# Fitting a minibinder to a putative DNA glycosylase

The target is a putative 3-methyladenine DNA glycosylase, from a family of enzymes that remove damaged bases from DNA. The site includes a short tyrosine-bearing loop between strands, a helical stretch rich in arginine and lysine, and several neighboring loops.

Target sequence: MPHYILKKSFYEQSSLTVAGKLLGKKLLFNQHQGIITETEAYIGQDDPAAHSARGYTKRTSVMFGSPGFSYVYFIYGMYYCLNVVTEQEGFPAAVLIRGIVLLSENKPNTIINGPGKLCKILQITKEHNNTDITQKYNFCICNTDINIDNYICTPRIGISKGKEKFWRFVIPDLTFLLNV

Starting binder, a helical protein of 75 residues: QEKTYDEFDWSDLEARGMTREHKEEAFKIFKKKGVPPPGIDQDEFEALSKDKQKKYREAMRELFKKYPEIAKPFQ

Every structure here is computed, and each verdict on binding is drawn from those models rather than measured. All substitutions are in the binder, and each trial is built on and compared with the best design so far.

## Trial 1

Problem: May I ask whether R16→I + F45→Q is bad news for binding?

Solution: Yes, the prediction is very bad news. Binder R16, in helix 1, only grazes the target, whereas isoleucine rests against target I75 and Y76. In helix 3, glutamine hydrogen-bonds to the backbone of target G77 but gives up the phenylalanine's packing on target F74. Binder A15 also loses its backbone bond to target S160. The new contacts apparently cannot repay these losses, though neither substitution is tested alone.

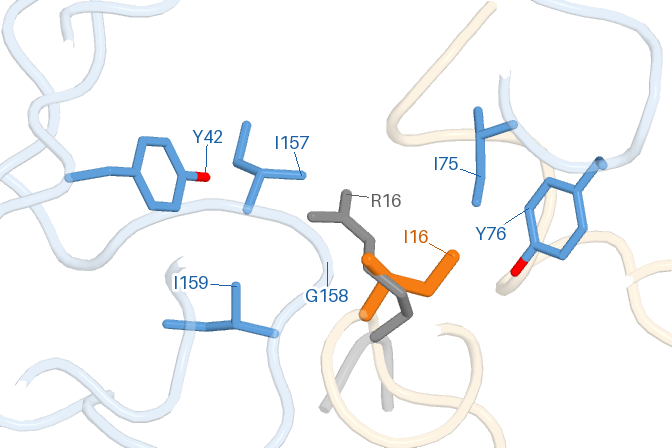
R16→I near target I75, Y76 and G158, with the old side chain gray, the new one orange and target residues blue. Each close-up shows one of several predicted models, with close polar atoms joined by dashes; the text follows the consensus of the predictions, so the two can differ.

## Trial 2

Problem: Is predicted binding better after A15→Q + G39→S, or not?

Solution: Better, yes, and both substitutions are carried forward. Binder A15, in helix 1, offers only a backbone bond to target S160. Glutamine keeps it, packs against target A49 and hydrogen-bonds to the backbone of target P48 and A50. A long side chain ending in an amide suits exposed loop backbone. Binder loop position 39 makes no lasting contact before or after, so Q15 is the likelier contributor, although the pair is not separated.

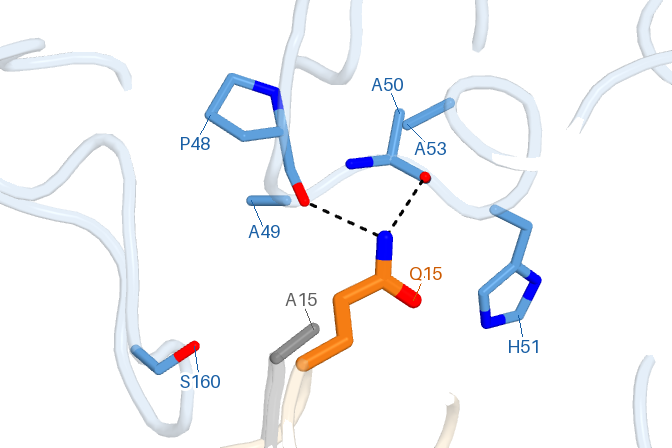
A15→Q beside target P48, A49, A50 and S160.

## Trial 3

Problem: Would P38→T + I70→G be a step backward for this binder?

Solution: Yes, predicted binding worsens. Binder loop position 38 has no stable contact in this background with either residue. In helix 5, I70 lies against target Y76, while glycine offers only a backbone hydrogen bond to it. Lost packing may matter, but so may flexibility, since removing a proline and adding a glycine both tend to loosen a chain.

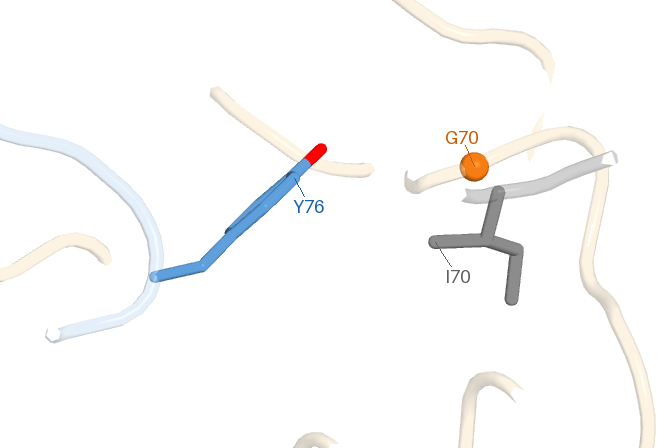
I70→G next to target Y76.

## Trial 4

Problem: Is the D9→N + Q15→I variant predicted to bind the target more strongly?

Solution: No, it appears to bind more weakly. Binder D9, in the loop before helix 1, forms a salt bridge with target R54, which neutral asparagine merely brushes. Isoleucine at 15 still packs on target A49, but its hydrocarbon side chain cannot bond to the backbone of target P48 and A50. Either polar loss could be responsible.

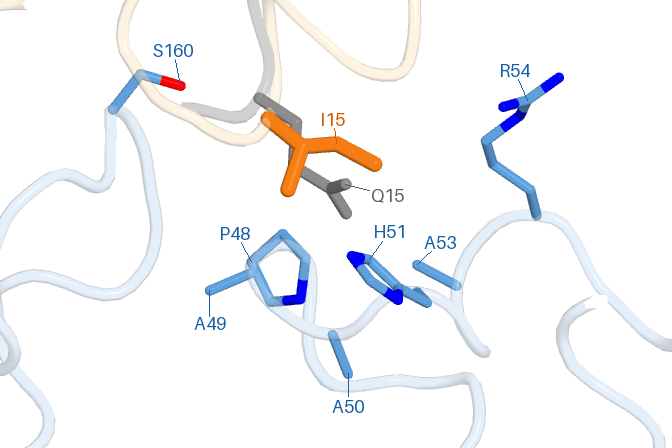
Q15→I beside target P48, A49, A50 and S160.

## Trial 5

Problem: Should I prioritize L13→I + P73→N when choosing which binders to make?

Solution: No, deprioritize it; predicted binding falls sharply. In helix 1, binder L13 leans on target Y76, a contact its differently branched isomer misses. In helix 5, asparagine retains proline's packing on target G158 but loses target I157 and the backbone bond to target R98. Binder Q15 sheds hydrogen bonds too, suggesting that the pair disturbs the wider fit.

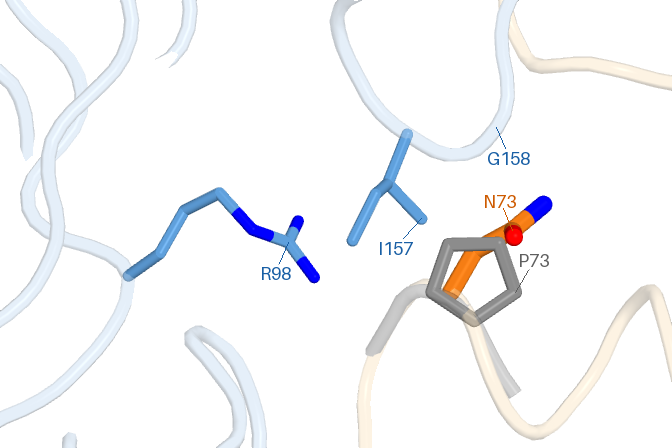
P73→N near target R98, I157 and G158.

## Trial 6

Problem: Might Q15→S + E46→R be bad news for binding?

Solution: Yes, the model predicts a large loss. Serine at binder position 15 keeps the backbone bond to target S160 but seems too short to reach target P48, A49 and A50. In helix 3, binder E46 pairs with the positive charge of target K126. Arginine still packs there, but being positive itself, it cannot form that salt bridge. The two costs cannot be separated.

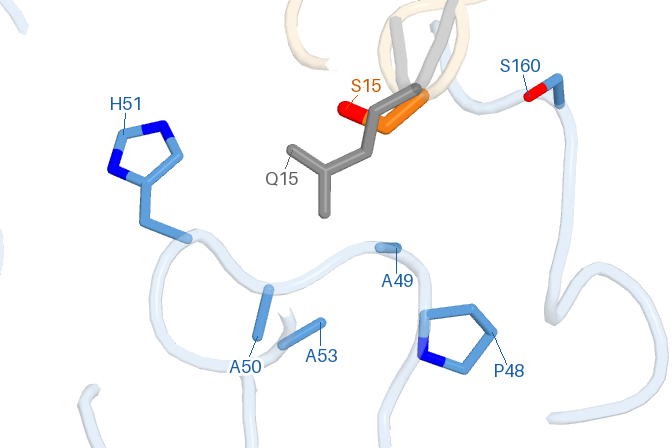
Q15→S near target P48, A49, A50 and S160.

## Trial 7

Problem: Does E14→G make binding better, or not?

Solution: It does not; the prediction is worse. Binder position 14 bonds to target S160 through its backbone, and glycine preserves that. Neighboring binder Q15, however, loses one of its bonds to the same serine. Glycine favors helices poorly, so it may unsettle helix 1 even where the side chain it replaces makes no direct contact.

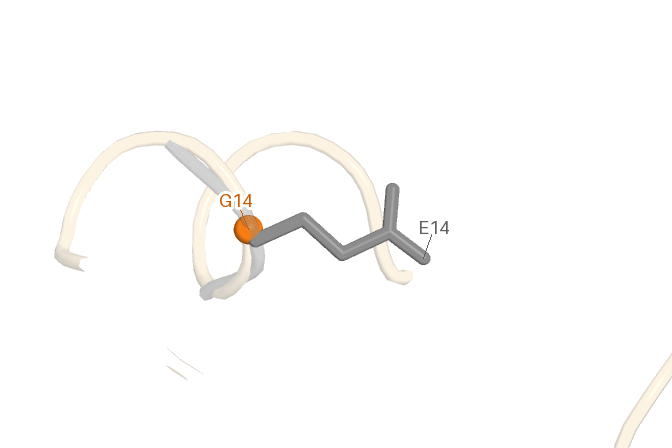
E14→G, with no target residue near enough to be drawn.

## Trial 8

Problem: Would E46→D + P73→M set this binder back?

Solution: Yes, predicted binding is far worse. The model cannot place this variant on the target with confidence, so there are no new contacts to interpret. Aspartate may be too short to match binder E46's reach to target K126, and flexible methionine may fit target I157 and G158 less well than the compact ring of binder P73. Both ideas remain conjecture.

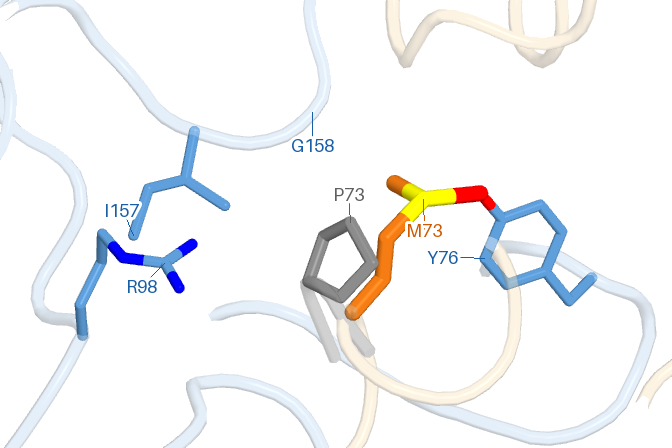
P73→M with target Y76, R98, I157 and G158, in an uncertain pose.

## Trial 9

Problem: Is the F64→K variant predicted to grip the target more strongly?

Solution: No, it appears to bind much more weakly. Binder F64, in helix 4, covers target Y76, M78 and Y79. Lysine trades all that packing for a hydrogen bond to target Y79, and binder R57 loses hold of target G77 and M78. A narrow, charged side chain seems a poor cover for this largely hydrophobic patch.

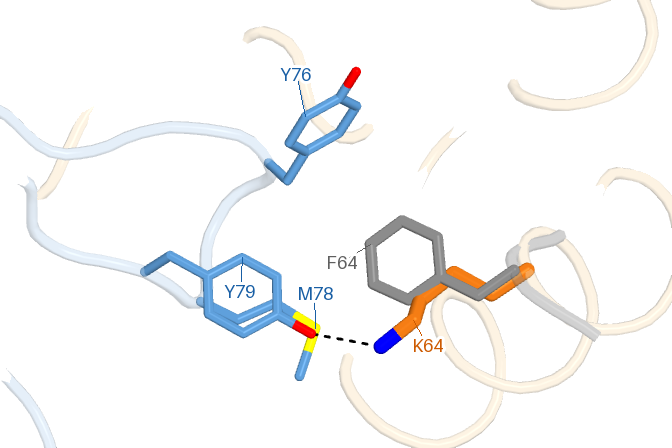
F64→K against target Y76, M78 and Y79.

## Trial 10

Problem: Should D12→K + F45→A go near the top of my list to make?

Solution: No, move it down; computed binding drops steeply. Binder D12, in helix 1, forms salt bridges with target R54 and R59. Lysine forfeits them and brings a positive charge close to target R59. Alanine at binder position 45 still touches target F74 but no longer reaches target G77. Repulsion and reduced packing are both plausible causes.

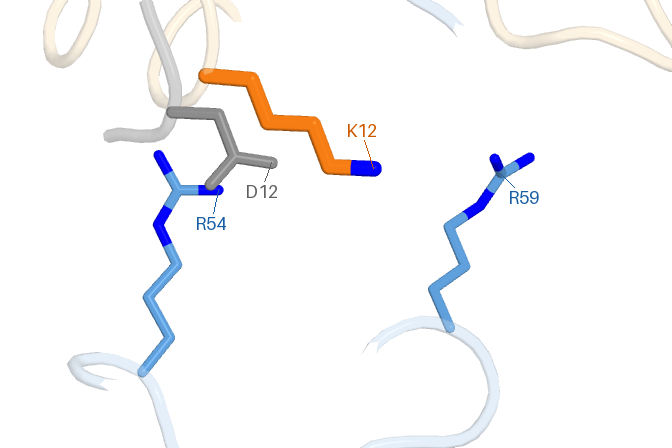
D12→K facing target R54 and R59.

## Trial 11

Problem: I would like to ask whether Q15→W is bad news for binding.

Solution: Yes, the predicted binding is weaker. Tryptophan packs against target A49, H51 and Y73, but the hydrogen bonds of binder Q15 to target P48, A50 and S160 disappear. This lone substitution suggests that well-placed polar bonds are worth more here than bulk, which also fits the isoleucine and serine variants.

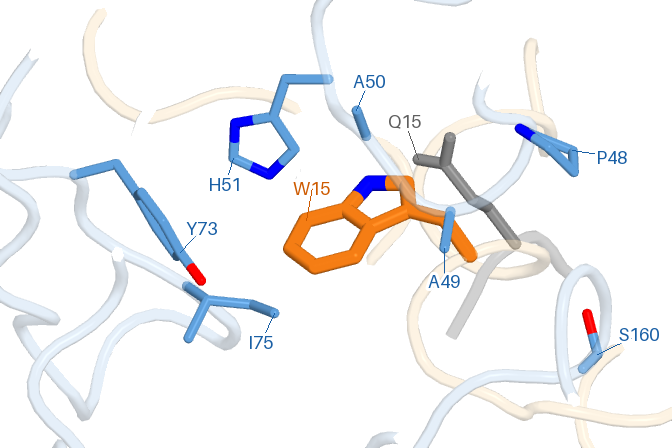
Q15→W among target A49, H51 and Y73.

## Trial 12

Problem: Is binding expected to be better after D9→M, or not?

Solution: Not better; it is about the same, and the substitution is not kept. Methionine gives up binder D9's salt bridge to target R54 and finds no lasting partner. Elsewhere, binder S11 gains packing on target R54, while binder Q15 loses some contacts. The bridge seems dispensable, which points toward Q15→I as the likelier cost in trial 4.

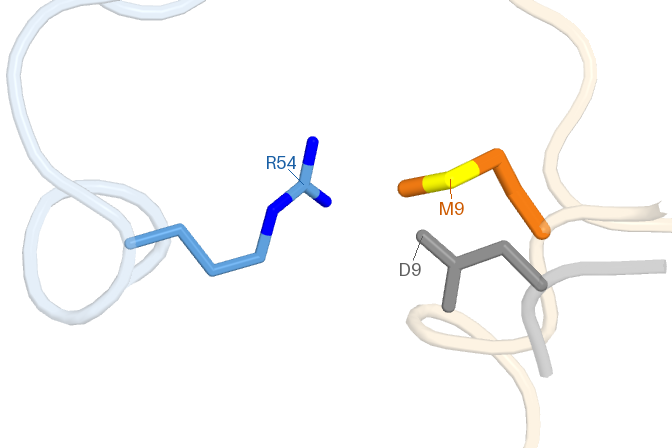
D9→M near target R54.

## Trial 13

Problem: Would S11→Q be a step backward?

Solution: No, it is a predicted step forward, and it joins Q15 and S39 in the best design so far. Binder S11, in helix 1, hydrogen-bonds to target R54. Glutamine instead lies along that arginine and reaches the backbone of target H51. Binder E14 gains a salt bridge with target R54, and binder R16 bonds to the backbone of target G158. Some contacts fade, including binder I70's packing on target Y76, but the longer side chain appears to seat helix 1 better.

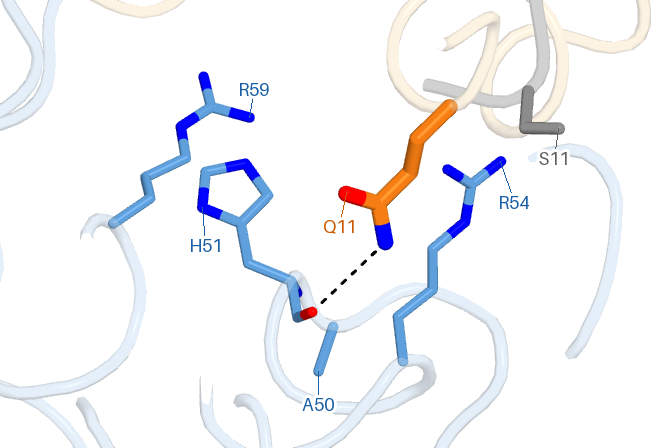
S11→Q beside target H51 and R54.

## Trial 14

Problem: Is the D9→Y + L13→W variant predicted to bind more strongly?

Solution: No, it appears far weaker. Tyrosine at binder position 9 loses the salt bridge to target R54. Tryptophan packs on target Y76 as leucine does, but binder Q11 loses its bond to target H51 and binder Q15 leaves target A49. Since methionine at 9 is tolerated, the bulky tryptophan may be displacing helix 1, though the tyrosine could also contribute.

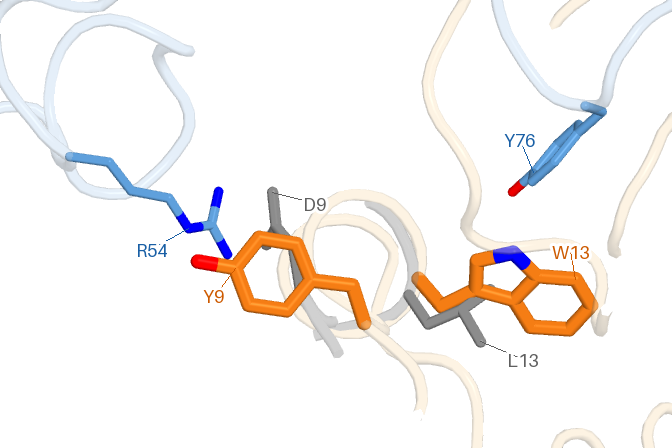
L13→W and D9→Y with target Y76 and R54.

## Trial 15

Problem: Should I give F64→L priority when choosing binders to make?

Solution: No, give it low priority; predicted binding falls a long way. Leucine keeps binder F64's contact with target M78 but misses target Y76 and Y79. In helix 1, binder Q11 and E14 also lose their polar links to target H51 and R54. Together with the lysine variant, this suggests that position 64 needs the breadth of an aromatic ring, and that hydrophobicity alone is insufficient.

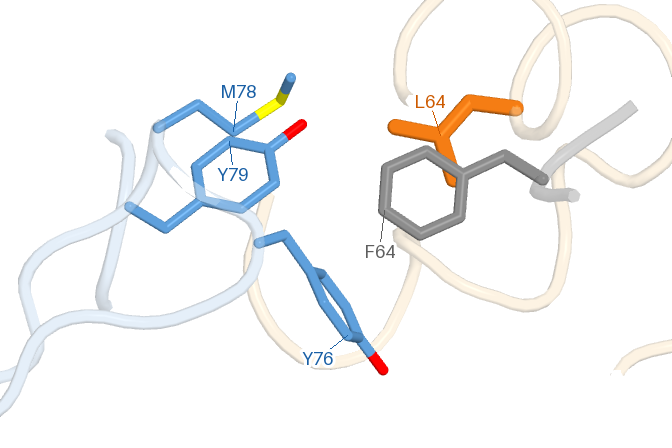
F64→L facing target Y76, M78 and Y79.

## Trial 16

Problem: May I ask if R57→M + M60→V spells bad news for binding?

Solution: Yes, predicted binding is much worse. Both residues sit in binder helix 4. Methionine at 57 packs on target G77 and M78 but cannot donate arginine's hydrogen bond to the G77 backbone. Valine at 60 touches target Y76 and M78, as methionine does, though it is shorter and less suited to a helix. The missing bond or a looser fit could explain the drop.

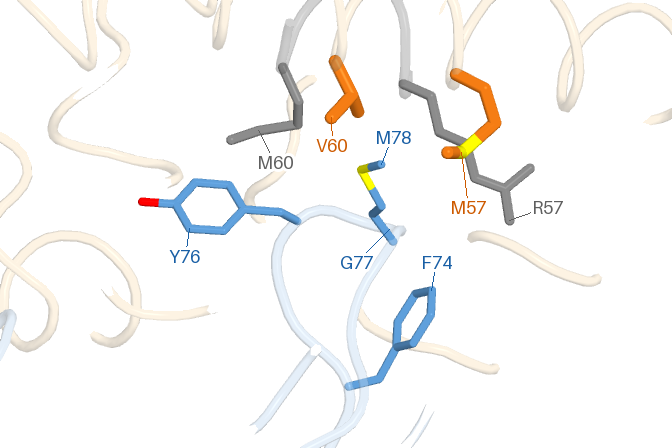
R57→M and M60→V around target Y76, G77 and M78.

## Trial 17

Problem: Is modelled binding better after R16→K + F74→E, or not?

Solution: It is not; it is far worse. Lysine at binder position 16 rests on target I75 instead of bonding to the backbone of target G158. Binder F74, in helix 5, nestles among target Y73, I75, Y76, Y79 and C81. Glutamate keeps the backbone bond to target G116, but of that packing only the target's Y76 and Y79 remain. A charge probably suits this pocket poorly, although the pair cannot establish that.

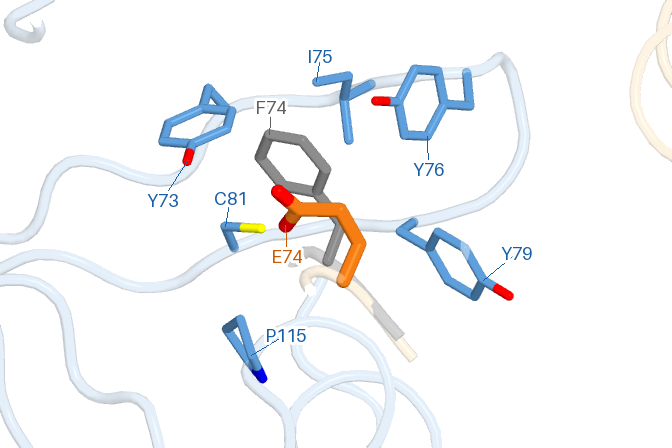
F74→E among target Y73, I75, Y76, Y79 and C81.

## Trial 18

Problem: Would R16→K on its own be a step backward?

Solution: Yes, a large one in the prediction. Lysine bonds to target Y73 and packs on target I75, abandoning arginine's contact with target G158. Binder Q11 and E14 lose their polar links to target H51 and R54 as well. Charge is conserved, so arginine's reach and broad hydrogen-bonding tip probably matter. This substitution could account for the previous result, leaving the cost of F74→E unknown.

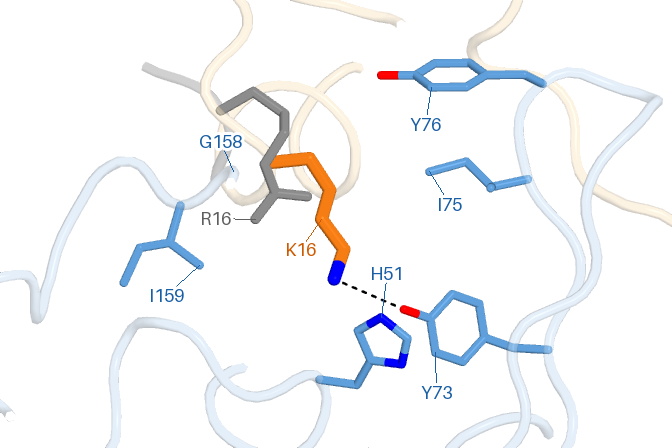
R16→K near target Y73, I75 and G158.

## The resulting design

The best design overall comes from trial 13 and carries S11→Q + A15→Q + G39→S. Its predicted binding is far better than that of the starting binder, and its interface is modelled with confidence.

Final sequence: QEKTYDEFDWQDLEQRGMTREHKEEAFKIFKKKGVPPPSIDQDEFEALSKDKQKKYREAMRELFKKYPEIAKPFQ

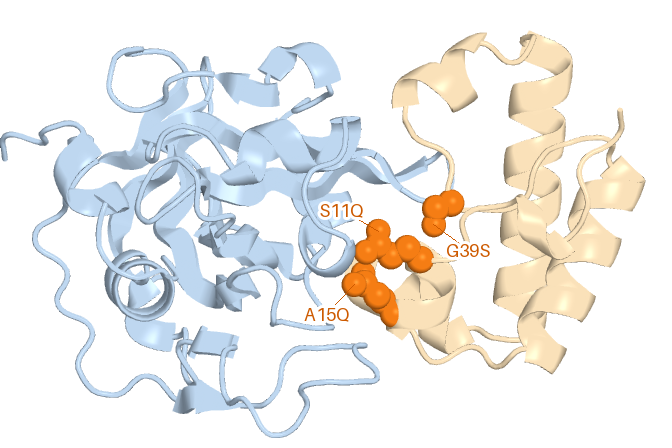
The final complex, with the target pale blue, the binder pale orange and the side chains that differ from the start as orange spheres.

## What this target wants

The predictions favor long polar side chains along binder helix 1: glutamine at 11 and 15 and arginine at 16, reaching the target's backbone at H51, P48 to A50, and G158 respectively. They also favor an aromatic ring at binder position 64, spanning target Y76, M78 and Y79. Single substitutions support these choices, along with keeping glutamate over glycine at 14.

Evidence from paired substitutions is less certain. It favors retaining binder L13, F45, M60, I70, P73 and F74 for packing, R57 for its bond to target G77, and the acidic D12 and E46 opposite target R59 and K126. Binder D9 appears more negotiable.

The models discourage glycine in the contacting helices, positive charges facing the target's basic residues, and trading backbone hydrogen bonds for bulk. Even conservative swaps deserve caution, since R16→K and F64→L each bring a large predicted loss.